Researcher: The target is the regulatory protein MerR from Spirochaetales.

Target sequence: MAQYSIGQVEKITGVKQHVLRYWEETVPGFAPRKDYSGRRIYSQRDVEIVLRLKYLIYVKKFTIEGAKNQIIEDAENVQNNPDAVMEIRKIRADLSELFFEIQKAKRQEEN

Starting minibinder: PLSEDDVINIRMFKENFKDYEDFRAWLMRSYAEDAADDGGDDDDDVLSDAQLEEIELLGRWWDLV

Predicted starting complex, target first:
């Protein structure tokens, strides 16, 4: 069971601790547990949420409100669409089909 | 030096906080809440050098962005 301190999360993700604390207060469903000494304990899922927020905010340039809405939507999709695994499998199948069509086109050109 | 990510952070805070004083008050409360959650550790009564530098730096960046 992976457990990370806030300092370890900062090192792993590059997100500053005051930003992590801000996200804890503003993003629904993101609240790291605290041990009996009061220190924040980040789970693997918590780190995944941090990385998702980092991508949305710094790469996709979402506002914090937009990123919050996306996190809520992601959580609802997992619960309301138990076929989230099926969607991933569909994407894999589509990529495989595209790869096959590219290979087929190359064989025709060679002939 | 002020990076693109630092600009994004300041703009993000400006969307939620009225001014720097409001943000600074929140930041100070966040530090105090960490101390309270630790059961009142004596070291948590005093801001670290890193925390003081963070407050000063964010204040300067707030004025620049």
């Amino acid at each position: 069971m992976a457990q990370y301190s806030i300092g370890q999360v900062e090192k792993i993700t590059g997100v500053k601790q005051h930003v992590l604390r801000y996200w804890e207060e503003t993003v629904p469903g993101f609240a790291p547990r605290k041990d009996y000494s009061g220190r924040r304990i980040y789970s693997q899922r918590d780190v995944e949420i941090v990385l998702r927020l980092k991508y949305l905010i710094y790469v996709k340039k979402f506002t914090i409100e937009g990123a919050k809405n996306q996190i809520i939507e992601d959580a609802e999709n997992v619960q309301n669409n138990p076929d989230a695994v099926m969607e991933i499998r569909k994407i894999r199948a589509d990529l495989s089909e595209l790869f096959f069509e590219i290979q087929k086109a190359k064989r025709q050109e060679e002939n | 030096p002020l990076s693109e990510d630092d600009v994004i952070n300041i703009r993000m805070f400006k969307e939620n906080f009225k001014d720097y004083e409001d943000f600074r008050a929140w930041l100070m409360r966040s530090y105090a809440e960490d101390a309270a959650d630790d059961g009142g550790d004596d070291d948590d009564d005093v801001l670290s050098d890193a925390q003081l530098e963070e407050i000063e730096l964010l204040g300067r960046w707030w004025d620049l962005v």

Modeller: All structures and binding effects discussed here are computed predictions, not measurements.

Researcher: Binder M12, in helix 1, rests against target Y22 and I64. What does M12Y do?

Modeller: The modelled interface deteriorates, so the starting design remains the running best. The tyrosine keeps target I64 but loses Y22, although binder N16 gains a hydrogen bond to that residue. A rigid ring probably fits this space less well than flexible methionine.

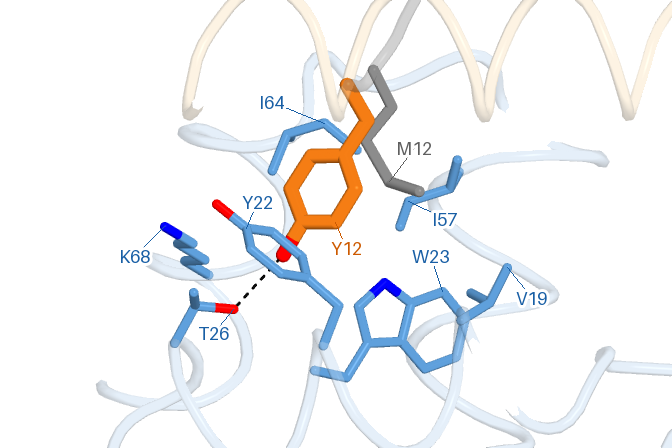
M12Y near target Y22, W23 and I64, with the old side chain gray, the new one orange and target residues blue. In every panel, a dashed line is a polar contact in that particular model; the text counts only contacts that most of the models share.

Researcher: On the same helix, binder I8 lies against target Y58 and K61. How does I8E fare?

Modeller: It ranks about the same and is not kept. Glutamate retains both contacts and adds a salt bridge to target K61. The cost of partly removing its charge from water may cancel that gain.

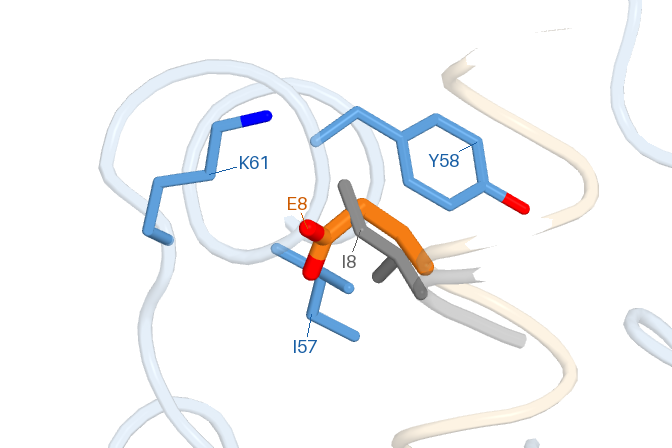
I8E beside target I57, Y58 and K61.

Researcher: Binder D37, in helix 2, only grazes target K34, S37 and G38. What about D37A?

Modeller: The modelled interface improves, making this the running best. Alanine settles against target G38, binder D38 gains a salt bridge to target R39, and binder S30 adds a backbone hydrogen bond with target R21. A small, uncharged side chain may let this stretch sit more snugly.

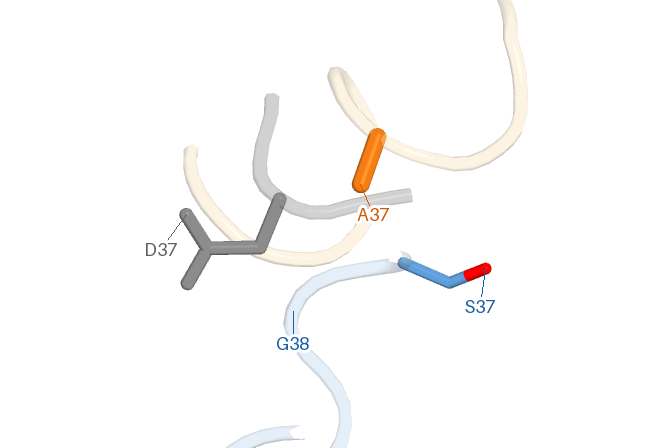
D37A near target S37 and G38, with the old binder laid onto the new pose.

Researcher: Binder F13, in helix 1, touches target H18, V19 and Y22. What follows from F13Y?

Modeller: The modelled interaction gets stronger, and F13Y is carried forward with D37A. The ring still meets target H18 and Y22, and the tyrosine now hydrogen bonds to target H18 and to the backbone of H18 and V19. Binder E54 loses its hydrogen bond to target H18, but the new hydroxyl appears to more than compensate.

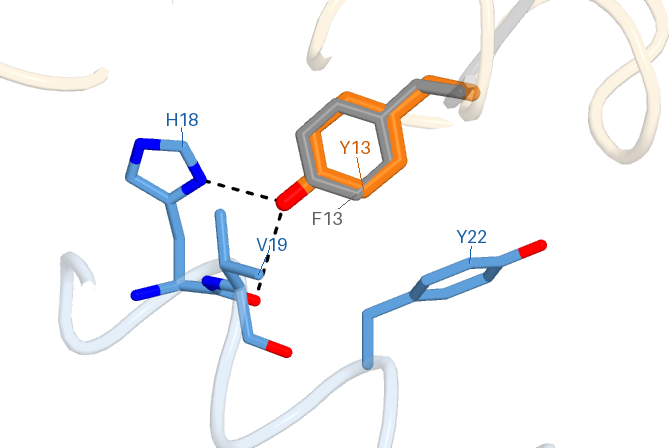
F13Y with target H18, V19 and Y22.

Researcher: Binder E54, in helix 3, still leans on target H18. How does E54Y compare?

Modeller: It ranks worse and is dropped. The tyrosine reaches target K16 as well as H18, and hydrogen bonds appear elsewhere, but binder L58 loses target H18 and binder N9 loses target V19. The larger ring may disturb neighbouring packing.

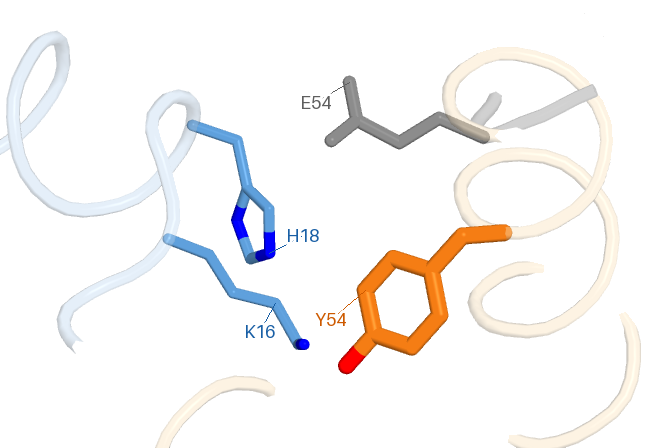
E54Y beside target K16 and H18.

Researcher: Early in helix 1, binder E4 forms a salt bridge with target K61. What happens with E4I?

Modeller: The substitution is predicted to be tolerated, and the running best stands. Isoleucine makes no lasting target contact, so the salt bridge seems to contribute little, as is common for charge pairs exposed to water.

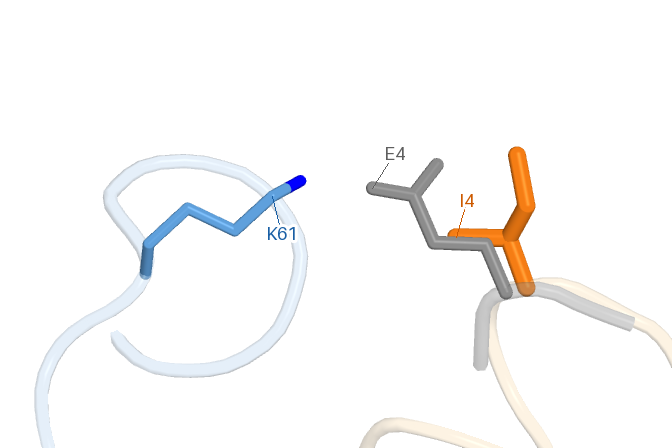
E4I with target K61.

Researcher: Binder N16, late in helix 1, sits against target Y22. And N16T?

Modeller: Predicted affinity is essentially unchanged, so asparagine stays. Threonine touches and hydrogen bonds to target Y22. Binder M12 gains contact with target V19 and a backbone hydrogen bond with target Y22, while binder E15 meets target I64. These additions leave the flat result unexplained.

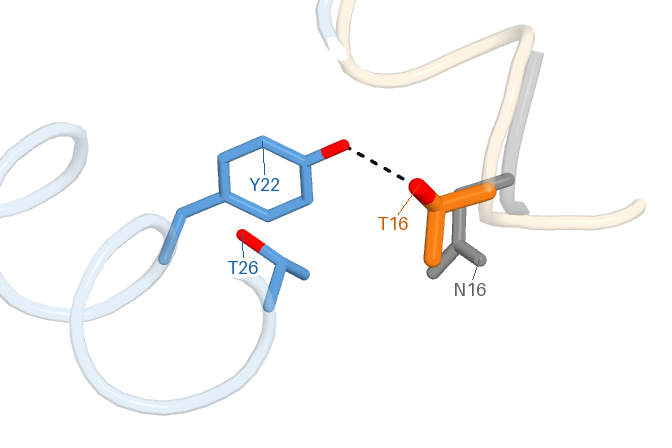
N16T near target Y22 and T26.

Researcher: Consider Y13H+Q51D+I55L. Binder Y13 hydrogen bonds to the target backbone at H18 and V19, while binder Q51 and I55, in helix 3, have no regular target partner.

Modeller: This variant ranks below the running best. Histidine keeps contact with target H18 and Y22, including a hydrogen bond to H18, but loses the backbone bonds. Binder D51 also brings negative charge near target E10, while binder L55 stays off the interface. Either the lost bonds or the repulsion could be responsible.

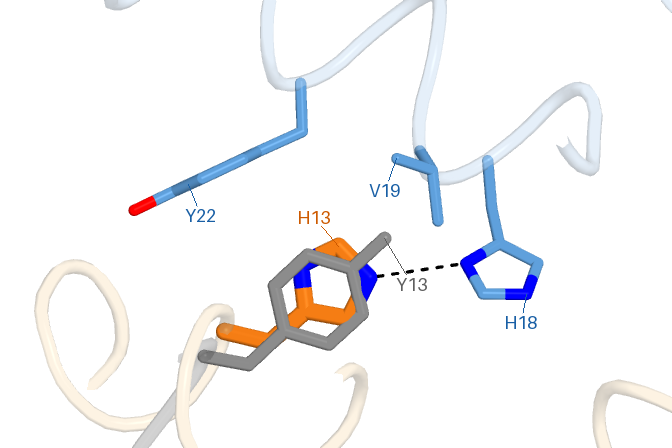
Y13H with target H18, V19 and Y22.

Researcher: Binder V7, in helix 1, makes no sustained contact with the target. What does V7A change?

Modeller: The modelled interface holds steady, and the substitution is not adopted. Alanine does not reach the target either, which probably explains the indifference.

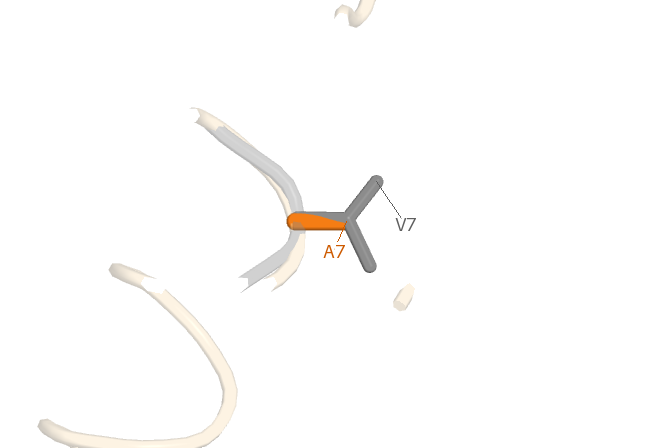
V7A, with no target residue close enough to draw.

Researcher: What about M12L+Y13G+N16D? All three original helix 1 residues touch target Y22, with binder M12 also meeting target I64 and binder Y13 bonding to target H18 and V19.

Modeller: The combination is predicted to be severely damaging and is discarded. The binder can no longer be placed reliably on the target, so there are no new contacts to describe. Glycine removes the ring and hydroxyl and tends to destabilize helices, but the other substitutions may share the blame.

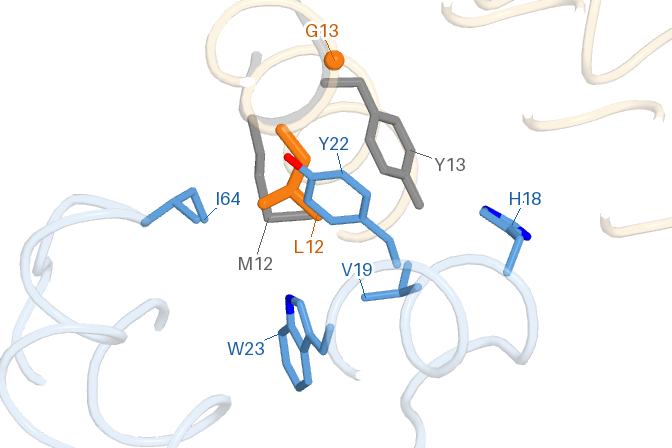
M12L+Y13G with target H18, V19, Y22, W23 and I64.

Researcher: Binder D34, in helix 2, forms salt bridges with target R21 and R40. How does the charge reversal D34K fare?

Modeller: It ranks level with the running best, which keeps aspartate. Lysine loses both bridges and only brushes target R21, while binder M12 gains contact with target V19. The contacts do not explain why the reversal costs so little.

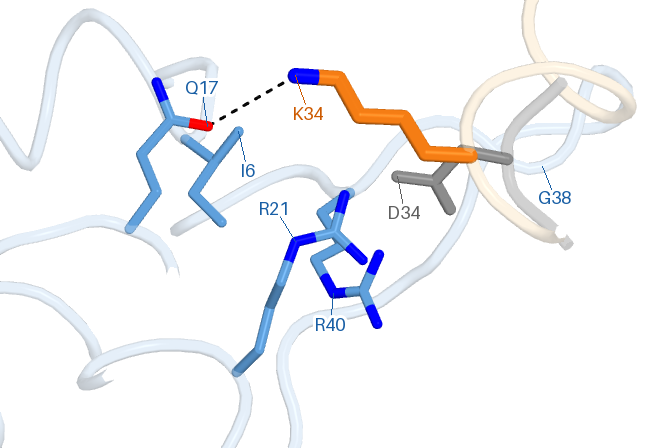
D34K near target R21, G38 and R40.

Researcher: Take E4W+M12W+W26H. Binder E4 pairs with target K61, and binder M12 touches target Y22 and I64. Binder W26, in helix 2, lies across target R21, Y22 and E25, hydrogen bonding to the last.

Modeller: Predicted affinity decreases sharply, and the variant is rejected. Binder W4 finds no stable partner, and binder H26 keeps only target E25. Binder W12 reaches target Y22, W23, I57 and I64, but binder Y13 loses its bond to the target V19 backbone. Crowding at position 12 and reduced packing at 26 are both plausible causes, though neither is isolated.

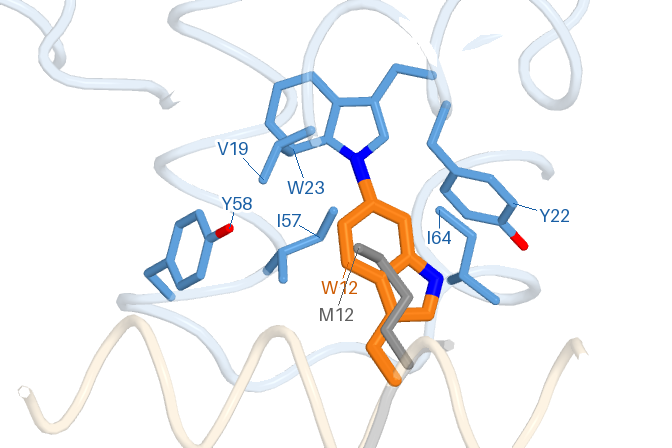
M12W among target Y22, W23, I57 and I64.

Researcher: Binder D43 lies in a loop without a persistent target contact. What is the effect of D43G?

Modeller: It is predicted to be neutral and is not retained. Glycine also stays clear of the target, suggesting that this side chain matters little to the interface.

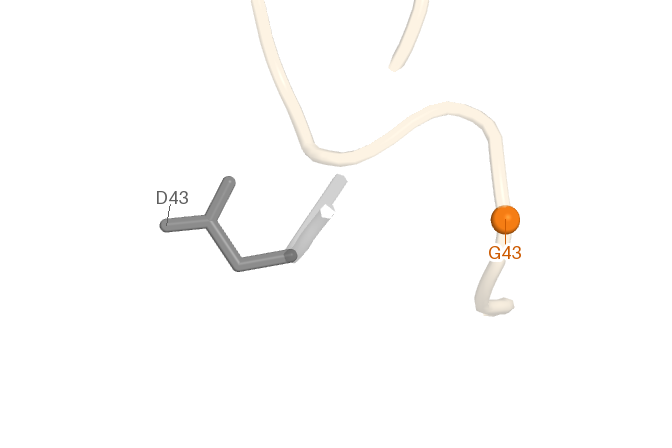
D43G, with the old binder laid onto the new pose and no target residue close enough to draw.

Researcher: Binder Y13 combines ring contacts to target H18 and Y22 with hydrogen bonds to target H18 and V19. How does Y13W compare?

Modeller: The modelled interaction gets weaker, so tyrosine stays. Tryptophan touches target H18, V19 and Y22 but makes none of those hydrogen bonds. New polar contacts elsewhere, including a salt bridge from binder D42 to target R39, do not make up the difference. This points to the tyrosine hydroxyl mattering more than ring size.

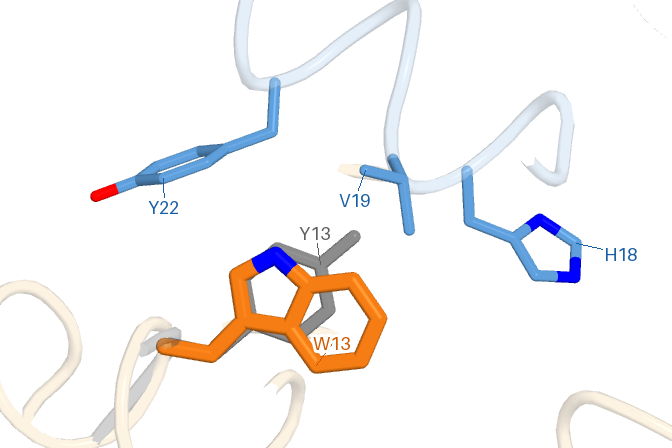
Y13W with target H18, V19 and Y22.

Researcher: In the running best, binder A37 in helix 2 just skims target S37 and G38. And A37I?

Modeller: The ranking hardly moves, and alanine remains. Isoleucine makes fuller contact with both target residues, so there seems to be room for a larger nonpolar group but little reward for it.

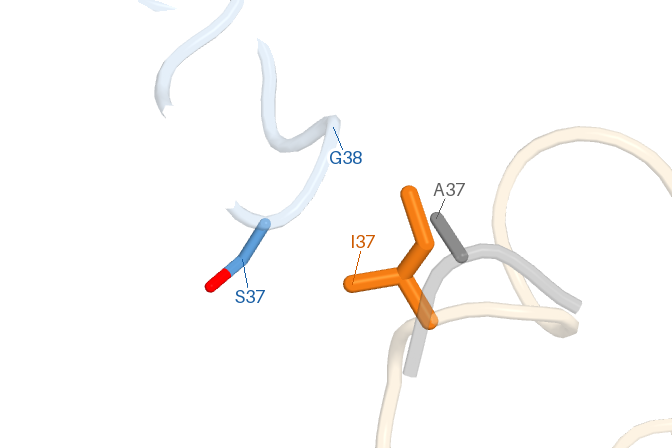
A37I beside target S37 and G38.

Researcher: Binder D5, in helix 1, rests on target Y58. What does D5E do?

Modeller: Predicted affinity stays about the same, leaving the running best unchanged. Glutamate keeps the same charge and the same contact, so the extra length appears unimportant.

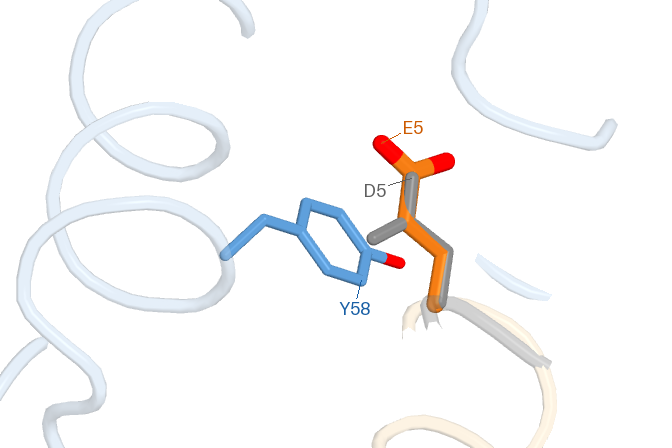
D5E beside target Y58.

Researcher: How about P1S+N16T+S30V? Binder P1, at the chain's start, is off the interface, binder N16 touches target Y22, and binder S30 in helix 2 hydrogen bonds with target R21.

Modeller: Together they are predicted to be advantageous, and all three enter the running best. Binder S1 remains unengaged, T16 hydrogen bonds to target Y22, and binder V30 trades hydrogen bonding for packing against target R21. Binder M12 adds contacts with target V19 and W23 and a backbone hydrogen bond with target Y22. Since N16T alone is neutral, valine against the arginine's hydrocarbon stem may contribute, perhaps jointly with threonine, but no variant isolates it.

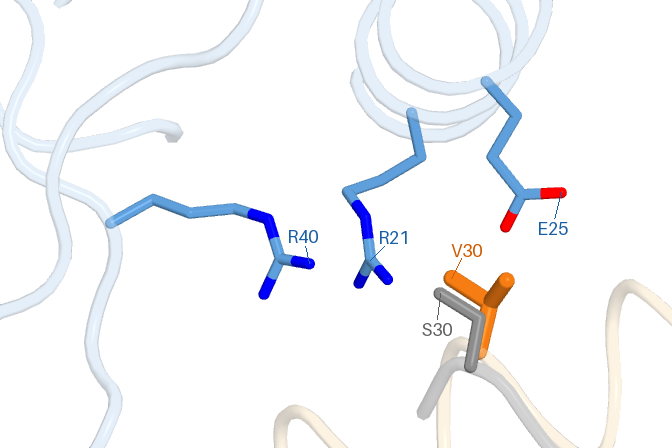
S30V with target R21, E25 and R40.

Researcher: Binder R11, in helix 1, has no consistent target partner. What happens with R11E?

Modeller: It is predicted to be tolerated but is not carried forward. Glutamate finds no partner either. Binder M12 loses target V19 and binder E15 loses target I64, which suggests that those contacts are minor.

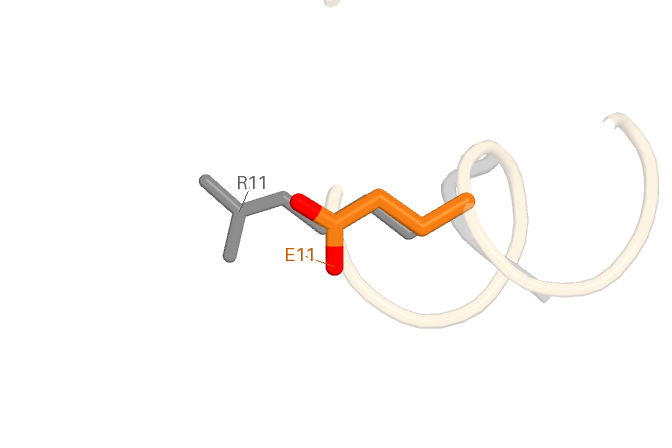
R11E, with no target residue close enough to draw.

Researcher: And D5A+Y13M+A37K? Binder D5 touches target Y58, binder Y13 bonds to target H18 and V19, and binder A37 now lies against target G38 and R39.

Modeller: The modelled interface deteriorates, and the variant is set aside. Binder A5 still meets target Y58. Binder M13 touches target V19 and Y22 without hydrogen bonds, binder K37 sits against target R39, and binder D34 loses its salt bridge to target R40. Losing the tyrosine is a likely cause, though placing lysine beside arginine may also hurt.

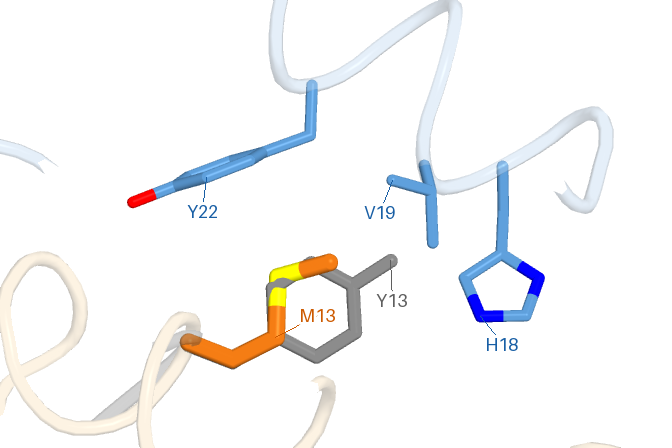
Y13M with target H18, V19 and Y22.

Researcher: Which design is best overall?

Modeller: The one carrying P1S+F13Y+N16T+S30V+D37A. It ranks far better than the start, and its interface is predicted with confidence.

Final sequence: SLSEDDVINIRMYKETFKDYEDFRAWLMRVYAEDAAADGGDDDDDVLSDAQLEEIELLGRWWDLV

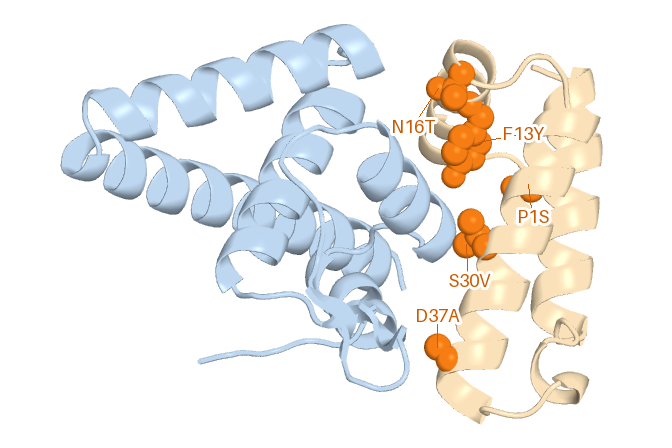
The final complex, with the target pale blue, the binder pale orange and side chains that differ from the start as orange spheres.

Researcher: What does this target want from a binder?

Modeller: The predictions favor a close fit around target H18, V19 and Y22. The clearest preference is tyrosine at binder position 13, providing both a ring and hydrogen bonds to the target backbone. Beside it, flexible methionine at 12 reaches target V19, Y22, W23, I57 and I64. Binder W26 spans target R21, Y22 and E25, although its contribution is not isolated.

Around that core, the predictions favor alanine or isoleucine over aspartate at binder position 37, and threonine at 16 with valine at 30, a pairing seen only alongside P1S. Binder positions 4, 5, 8 and 34 tolerate the single substitutions tried, and adding or removing salt bridges there scarcely changes predicted affinity.

The changes to avoid are bulky rings at binder positions 12 and 54 and replacement of tyrosine at 13, since every variant containing one of them ranks worse.